An arginine at the end of a greasy loop is the most distinctive residue of this site on a bacterial metal dependent phosphohydrolase. Next to that loop lies a largely hydrophobic surface built from helices and the end of the chain.

Target sequence: MRNWRVRSGRIAPASVFEPRLLDGLMASWREVLGEDYEAYRNHCRRVFNFCFALSGSRPEQEEKIAVAAVFHDLGIWSAATFDYLAPSQELARDYLESLGKTEWQEEIAAMIGEHHKLTPVKRNPLWLAEPFRRADLIDISIGLIKFRLPDDFVAEVLDAYPNAGFHKKLLALSFERFMSHPFNPLPMVKL

Starting minibinder, 83 residues: QSLLPLLGIDEEDFINPDKDPSLSDSTRSQKKKGIKQLKDILDAAALDEIKAAQGESEEDLKARFIEIQYKIMPFMADLQPLL

Computed backbone of the complex, before any changes:
């Protein structure tokens, strides 16, 4: 069956990829991210590496994964809300339009909109939404779930791009949201 | 027994601390404990998927997924220094 892995293609062990395009794009959001810049950038670098490796480490997909990674949680800061998926998707949409890459808009919107799903994304199986979802789950589990990526590669990515307190920050923001909205504290979680 | 396949996860998707000779006994034990606890949390999420198919209200299921996410995040934050 054809899907985002495209046959049994790349089996070779992945190595840490320094995503220069991601870093360049992230730099334009430094003021918005403020004190969270380093933690969010490292989170995105880890998710990029996991998604890139899961999808066969193909250079032609670097830019698409980098754009999805930079924008996927960005709405937390840009819109100051935990209902951040739609704002994040809108930022990514506008960016892609500015580059003339409107053909990526639906796929990247799915990568962003479904990345917190607990169940597999099965529609459009050539799209990167499922490997991106898995990449985020690897990061949230701090590598306990690896989706068959090599153990040493996952460890190397975690060492190269330290958490810098990102998950504790996310927990603190989630608790603050819960105290303010007890019946819908994490609206970004989709069933 | 395990409902993890409903989430697209099988046993091989986890690390296997017993096959990593570089781990101390303490680190190996902590990783195994973390994996078991994470599996229990995810099994509960898979059960919620079954209940959704049985027609439980969307609001009740959303509250349970939110509770599960609240369990995952603090647990992972406490584990990170050990990994």
């Amino acid at each position: 069956m054809r899907n985002w892995r495209v046959r049994s293609g790349r089996i070779a062990p992945a190595s840490v990829f320094e995503p220069r395009l991601l870093d360049g794009l992230m730099a334009s959001w430094r003021e918005v991210l403020g004190e969270d810049y380093e933690a969010y950038r490292n989170h995105c670098r880890r998710v990029f590496n996991f998604c890139f490796a899961l999808s066969g480490s193909r250079p032609e997909q670097e830019e698409k994964i980098a754009v999805a990674a930079v924008f996927h949680d960005l709405g937390i800061w840009s819109a100051a809300t935990f209902d951040y998926l739609a704002p994040s998707q809108e930022l990514a949409r506008d960016y892609l339009e500015s580059l003339g890459k409107t053909e990526w808009q639906e796929e990247i919107a799915a990568m962003i909109g479904e990345h917190h799903k607990l169940t597999p994304v099965k529609r459009n199986p050539l799209w990167l939404a499922e490997p991106f979802r898995r990449a985020d789950l690897i990061d949230i589990s701090i590598g306990l779930i690896k989706f068959r990526l090599p153990d040493d590669f996952v460890a190397e990515v975690l060492d190269a791009y330290p958490n810098a307190g990102f998950h504790k920050k996310l927990l603190a923001l989630s608790f603050e949201r819960f105290m303010s909205h007890p019946f819908n504290p994490l609206p970004m979680v989709k069933l | 027994q395990s409902l993890l396949p409903l989430l697209g996860i099988d046993e091989e998707d986890f690390i296997n601390p017993d096959k990593d000779p570089s781990l101390s006994d303490s680190t190996r034990s902590q990783k195994k404990k973390g994996i078991k606890q994470l599996k229990d949390i995810l099994d509960a999420a898979a059960l919620d998927e079954i209940k959704a198919a049985q027609g439980e209200s969307e609001e009740d299921l959303k509250a349970r997924f939110i509770e599960i996410q609240y369990k995952i995040m603090p647990f992972m934050a406490d584990l990170q220094p050990l990994l």

Nothing here has been measured at the bench: the structures and all effects on binding are computed predictions.

At the start, the binder's loop from Ile9 to Ile15 runs along target Leu144 to Arg148, while its second and third helices cover the hydrophobic surface. Residues numbered above 83 belong to the target, and lower numbers are the binder's unless noted. Each mutant is made from the running best and compared with it, and its edits carry forward only where stated.

The first mutant combines L61P and Q69Y in helix 3, where Leu61 grazes Leu191 and Gln69 grazes His116 and Leu186. It comes out level in the prediction. Pro61 rests on Leu191 and Tyr69 on Ser174 and Leu186, but Met76 leaves Ile140, possibly offsetting those gains.

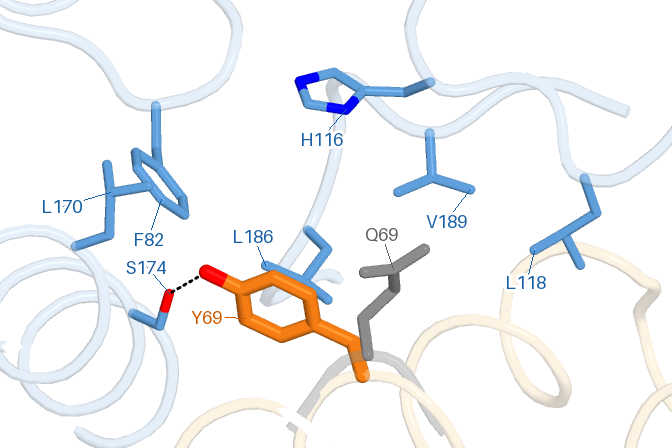
Q69Y (old side chain gray, new orange) is shown with target Phe82, His116, Ser174 and Leu186 in blue. Each close-up shows one of several predicted models, with close polar atoms joined by dashes; the discussion ignores those that don't recur across predictions.

I9Q and D10E alter the loop, where Ile9 lies against Phe147 and Asp10 forms a salt bridge with Arg148. This mutant is a far poorer predicted binder. It cannot be placed reliably, so its contacts are unknown. A polar group beside the phenylalanine, a longer acid beside the arginine, or both may unsettle the loop.

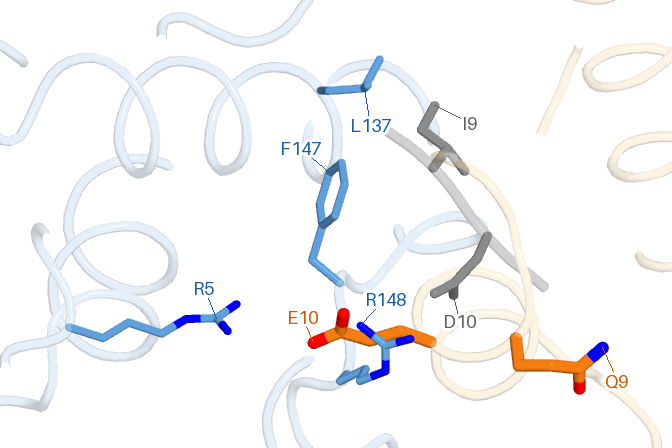
I9Q and D10E are overlaid on the earlier pose, near target Phe147 and Arg148.

G34L in helix 2 and L79I in helix 3 replace residues that only brush Leu144. The pair comes out far ahead in the prediction and becomes the running best. Leu34 meets Leu144, Ile79 reaches Ile142 and His167, and the binder shifts, bringing Lys31 onto Leu144 and giving Glu12 a backbone hydrogen bond to Lys146. Fuller coverage of the greasy loop may explain the gain, though neither edit can be credited alone.

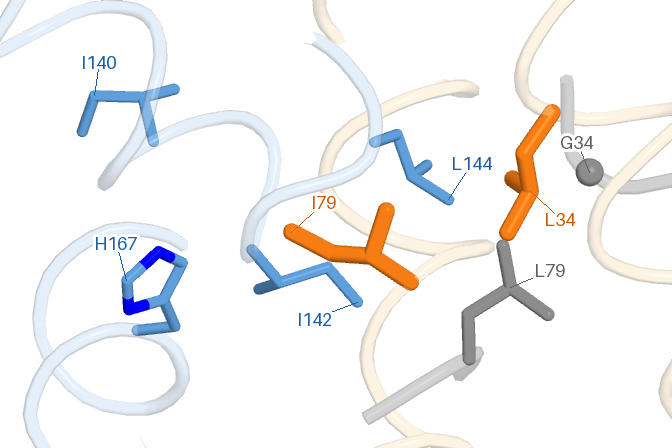
G34L and L79I appear with target Ile140, Ile142, Leu144 and His167.

Next, F75S and I79E replace Phe75, which touches Ser141 and Leu144, and Ile79, on Ile142 and His167. The prediction puts this mutant far behind. The binder sits differently, and neither new residue keeps a stable contact. Losing an aromatic ring while adding an acid probably leaves this helix face too polar for the loop.

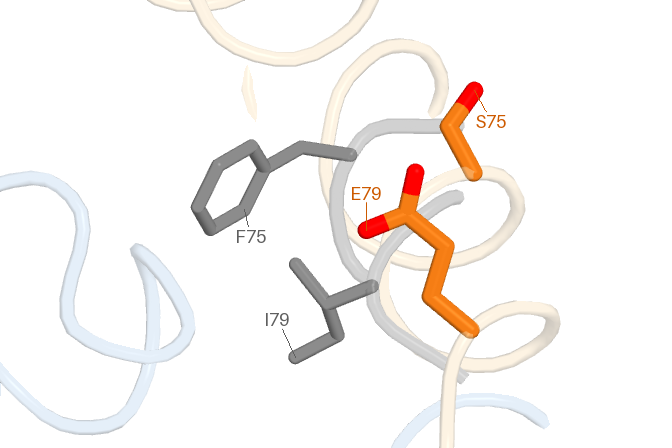
F75S and I79E are shown with the old binder laid onto the new pose.

G8L and K31E change loop residue Gly8, which skims Arg134, and Lys31, which leans on Leu144. Predicted binding is about the same. Leu8 finds no lasting partner, while Glu31 keeps Leu144 and forms a salt bridge with target Arg2. Leu7 and Ile9 lose contacts, which may cancel the benefit.

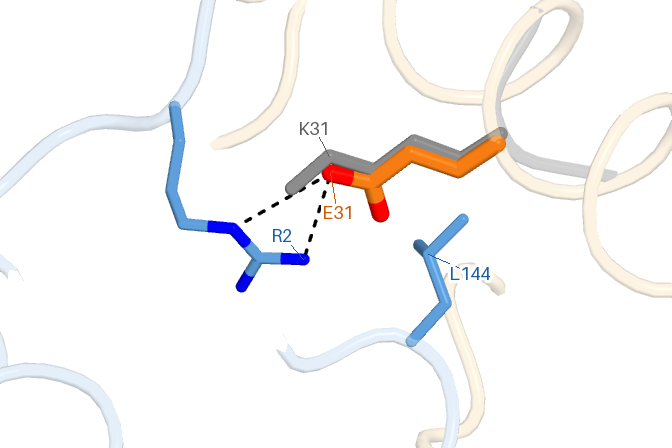
K31E is drawn beside target Arg2 and Leu144.

With F14H and I72L, the edits fall on Phe14, against Ile145, and Ile72, against Leu186 and Val189. The prediction is a tie. Both replacements keep the same partners, suggesting some freedom in side-chain shape.

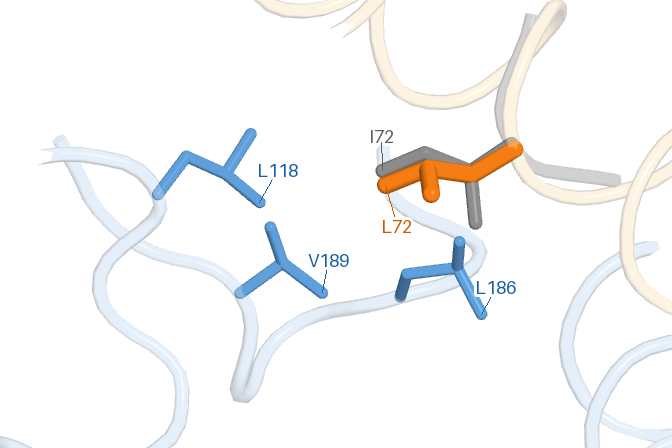
I72L is shown among target Leu118, Leu186 and Val189.

E49K changes helix 2 residue Glu49, at the fringe of Thr119, and Q80L changes Gln80, which touches Leu171. The result is a better predicted binder and the new running best. Leu80 nestles against His167, Lys168 and Leu171. Lys49 reaches Thr119 and Leu191, although it approaches the like charge of Lys117. Extra nonpolar contact is a plausible reason for the pair's advantage.

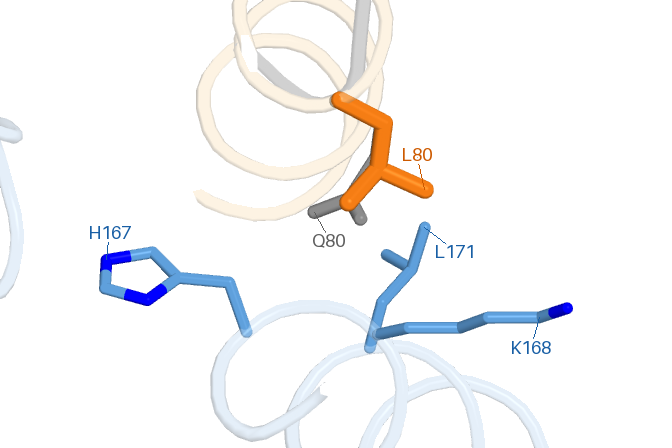
Q80L appears with target His167, Lys168 and Leu171.

D48T and I68V replace Asp48, resting on Leu191, and Ile68, just within reach of Leu118. The mutant comes out neither ahead nor behind in the prediction. Thr48 and Val68 reproduce those contacts, so the charge at 48 seems dispensable.

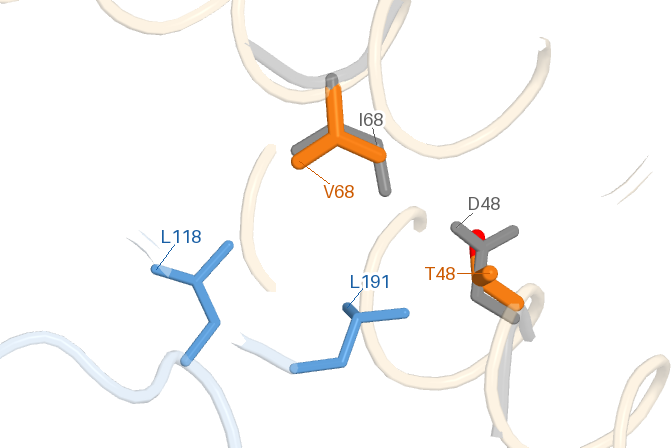
D48T and I68V are drawn with target Leu118 and Leu191.

K49E reverses the edit beside Thr119 and Leu191, while F65R replaces a ring lying across Val189, Lys190 and Leu191. Predicted binding hardly moves. Glu49 hydrogen-bonds to Thr119, and Arg65 retains only Leu191. This hints that Leu80 supplies the earlier gain, though the two present edits could be offsetting each other.

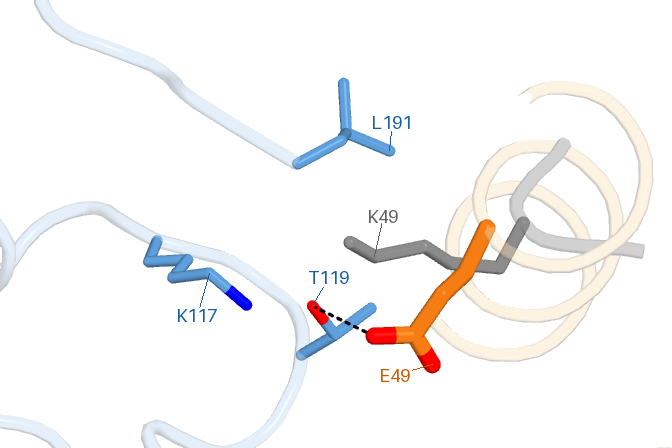
K49E is shown near target Lys117, Thr119 and Leu191.

D13K and A45L come next. Asp13 pairs its backbone with Lys146 and Phe147 and its charge with Arg148, while Ala45 in helix 2 sits against Leu118. This mutant falls far behind in the prediction, and no trustworthy bound arrangement emerges. Lysine may be repelled by Arg148, and leucine may be too bulky for the alanine's space.

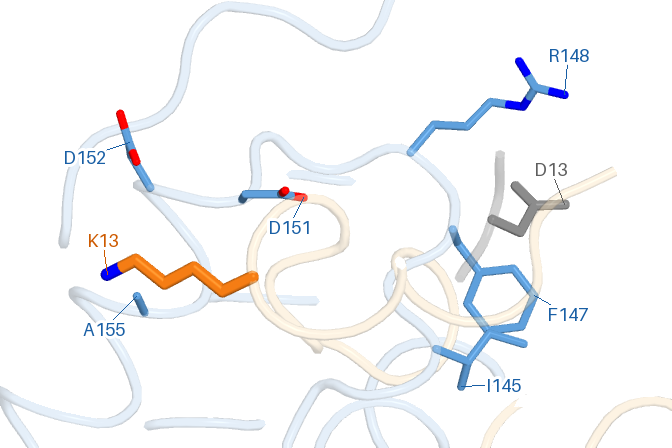
D13K is overlaid on the earlier pose, near target Ile145, Phe147 and Arg148.

D48R and I66T act on Asp48, next to Leu191, and Ile66, next to Phe183. The mutant is an equally good predicted binder. Arg48 stays on Leu191, and Thr66 adds a hydrogen bond to the Phe183 backbone. Such a bond may gain little because it replaces one with water.

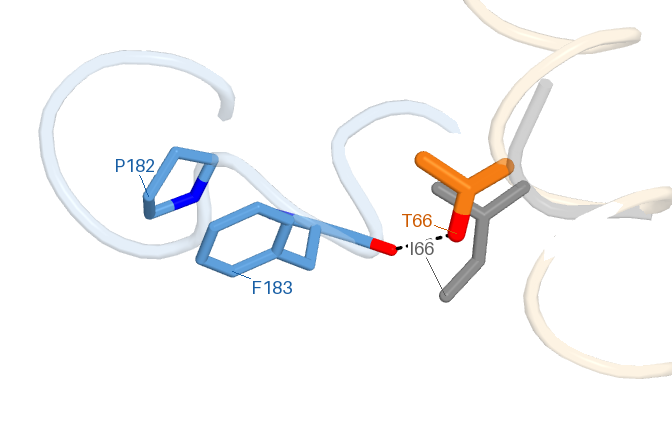
I66T appears beside target Pro182 and Phe183.

E12Y and A77V replace Glu12, which bonds to Lys146 and Arg148, and Ala77, which touches Leu171. The prediction shows no real change. Tyr12 lies along Arg148, and Val77 keeps Leu171. With Asp10 and Asp13 still present, the arginine can probably spare this acid.

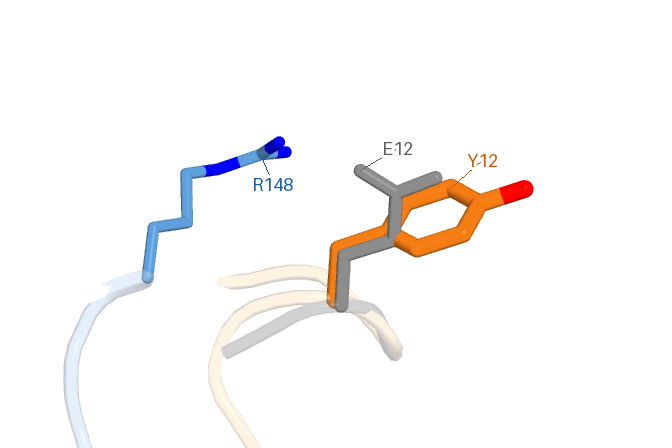
E12Y is drawn with target Arg148.

E12Y is then paired with I66L, changing the same salt-bridging glutamate and the isoleucine on Phe183. This also comes out even in the prediction. Tyr12 now only grazes Lys146 and Arg148, while Leu66 spans Phe183 and Pro185. Again, the Glu12 salt bridge looks optional.

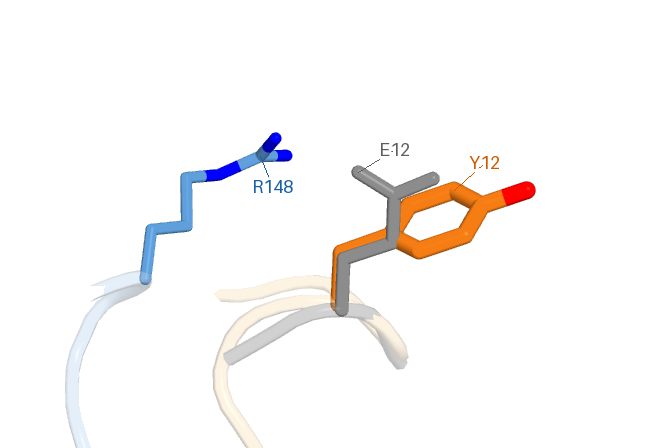
E12Y in this mutant is shown beside target Arg148.

F14Y and M76V alter Phe14, on Ile145, and Met76, on Ile140. Predicted binding holds steady. Tyr14 preserves its contact, while the shorter Val76 merely brushes His167 and Leu171. The contacts do not explain why leaving Ile140 costs so little.

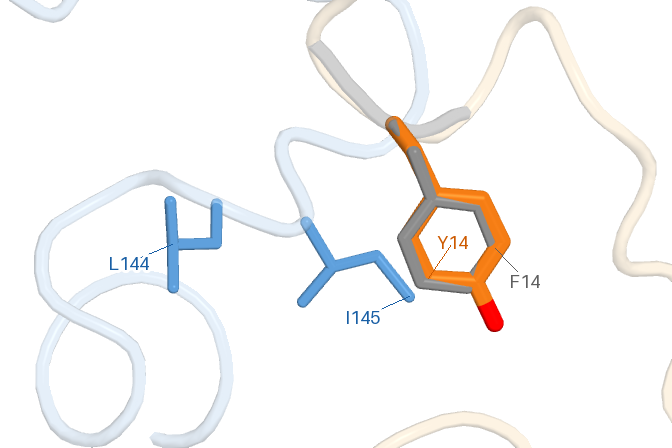
F14Y appears with target Leu144 and Ile145.

Q69V and Y70F sit in the middle of helix 3. Gln69 touches Pro185 and Leu186 and hydrogen-bonds to the Leu186 backbone; Tyr70 touches Phe178 and Pro185 and hydrogen-bonds to the Pro182 backbone. The mutant is a poorer predicted binder. The pose shifts, and neither replacement stays in contact. Both lack side-chain hydrogen-bonding groups, so one or both of those bonds probably help position the helix.

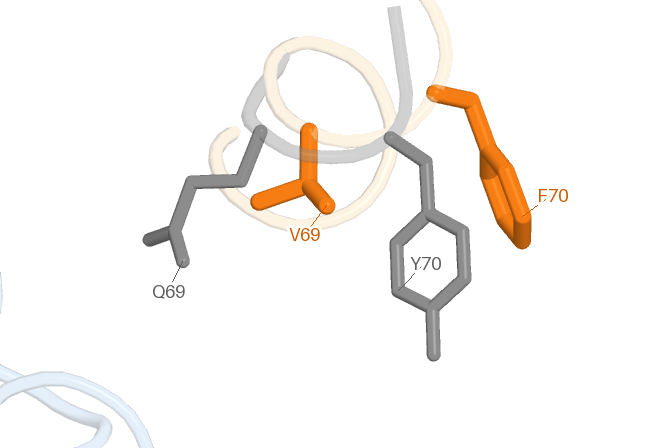
Q69V and Y70F are shown with the old binder laid onto the new pose.

I9V and L34G trim Ile9, against Ile145 and Phe147, and Leu34, against Leu144. The mutant draws level in the prediction. Both smaller residues make only glancing contact, while Leu82 moves onto Leu144 and Ile41 onto Leu118. Leu34 thus seems unnecessary in this setting, perhaps because other side chains compensate.

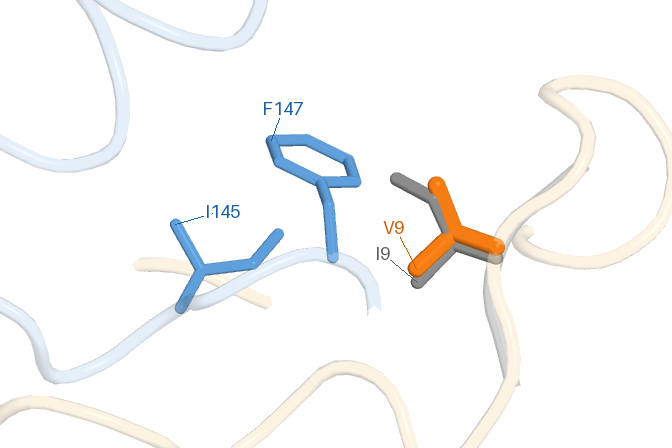
I9V is drawn beside target Ile145 and Phe147.

M73V and I79R replace Met73, which contacts Ser174, Phe175 and Phe178, and Ile79, now on Ser141 and Ile142. This is a comparable predicted binder. Val73 touches Leu186, and Arg79 lies against His167 while hydrogen-bonding to the backbones of Ile140 and His167. Unlike glutamate, arginine can donate to backbone carbonyls, which may be why this charge is tolerated.

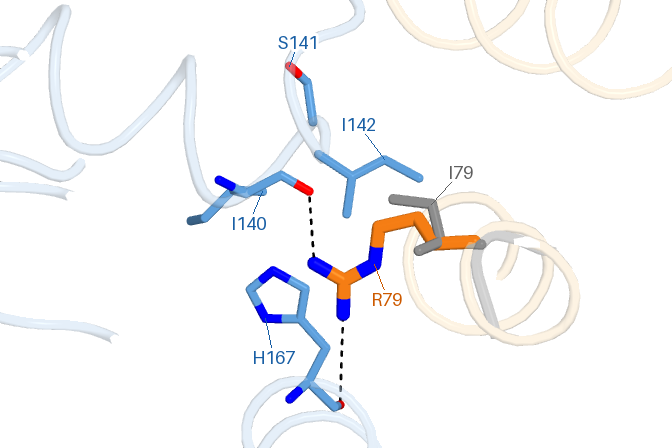
I79R appears with target Ile140, Ser141, Ile142 and His167.

The best design overall carries G34L, E49K, L79I and Q80L, and is a far better predicted binder than the start, with a confidently modelled interface.

Final sequence: QSLLPLLGIDEEDFINPDKDPSLSDSTRSQKKKLIKQLKDILDAAALDKIKAAQGESEEDLKARFIEIQYKIMPFMADILPLL

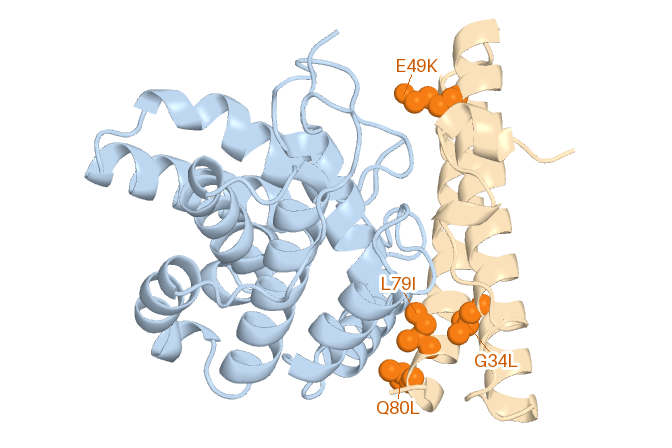
The final complex shows the target in pale blue and the binder in pale orange, with side chains changed from the start as orange spheres.

For this target, the predictions favor a binder loop that pairs its backbone with target Leu144, Lys146 and Phe147 through positions 13 and 15, and offers Asp10 and Asp13 to Arg148. A nonpolar side chain at 9 and a ring at 14 suit the neighboring Phe147 and Ile145. On helix 3, they favor hydrogen-bonding Gln69 and Tyr70 facing exposed target backbone, followed by a hydrophobic face that includes Ile72 or Leu72, Phe75 and Leu80. Position 79 suits a side chain that reaches the patch around Ile142 and His167, whether isoleucine or arginine. Positions 12, 48 and 66 look permissive.

The changes to avoid are known only as pairs: glutamine at 9 with a longer acid at 10, a positive charge at 13 with bulk at 45, serine at 75 with an acid at 79, and loss of the polar groups at 69 and 70.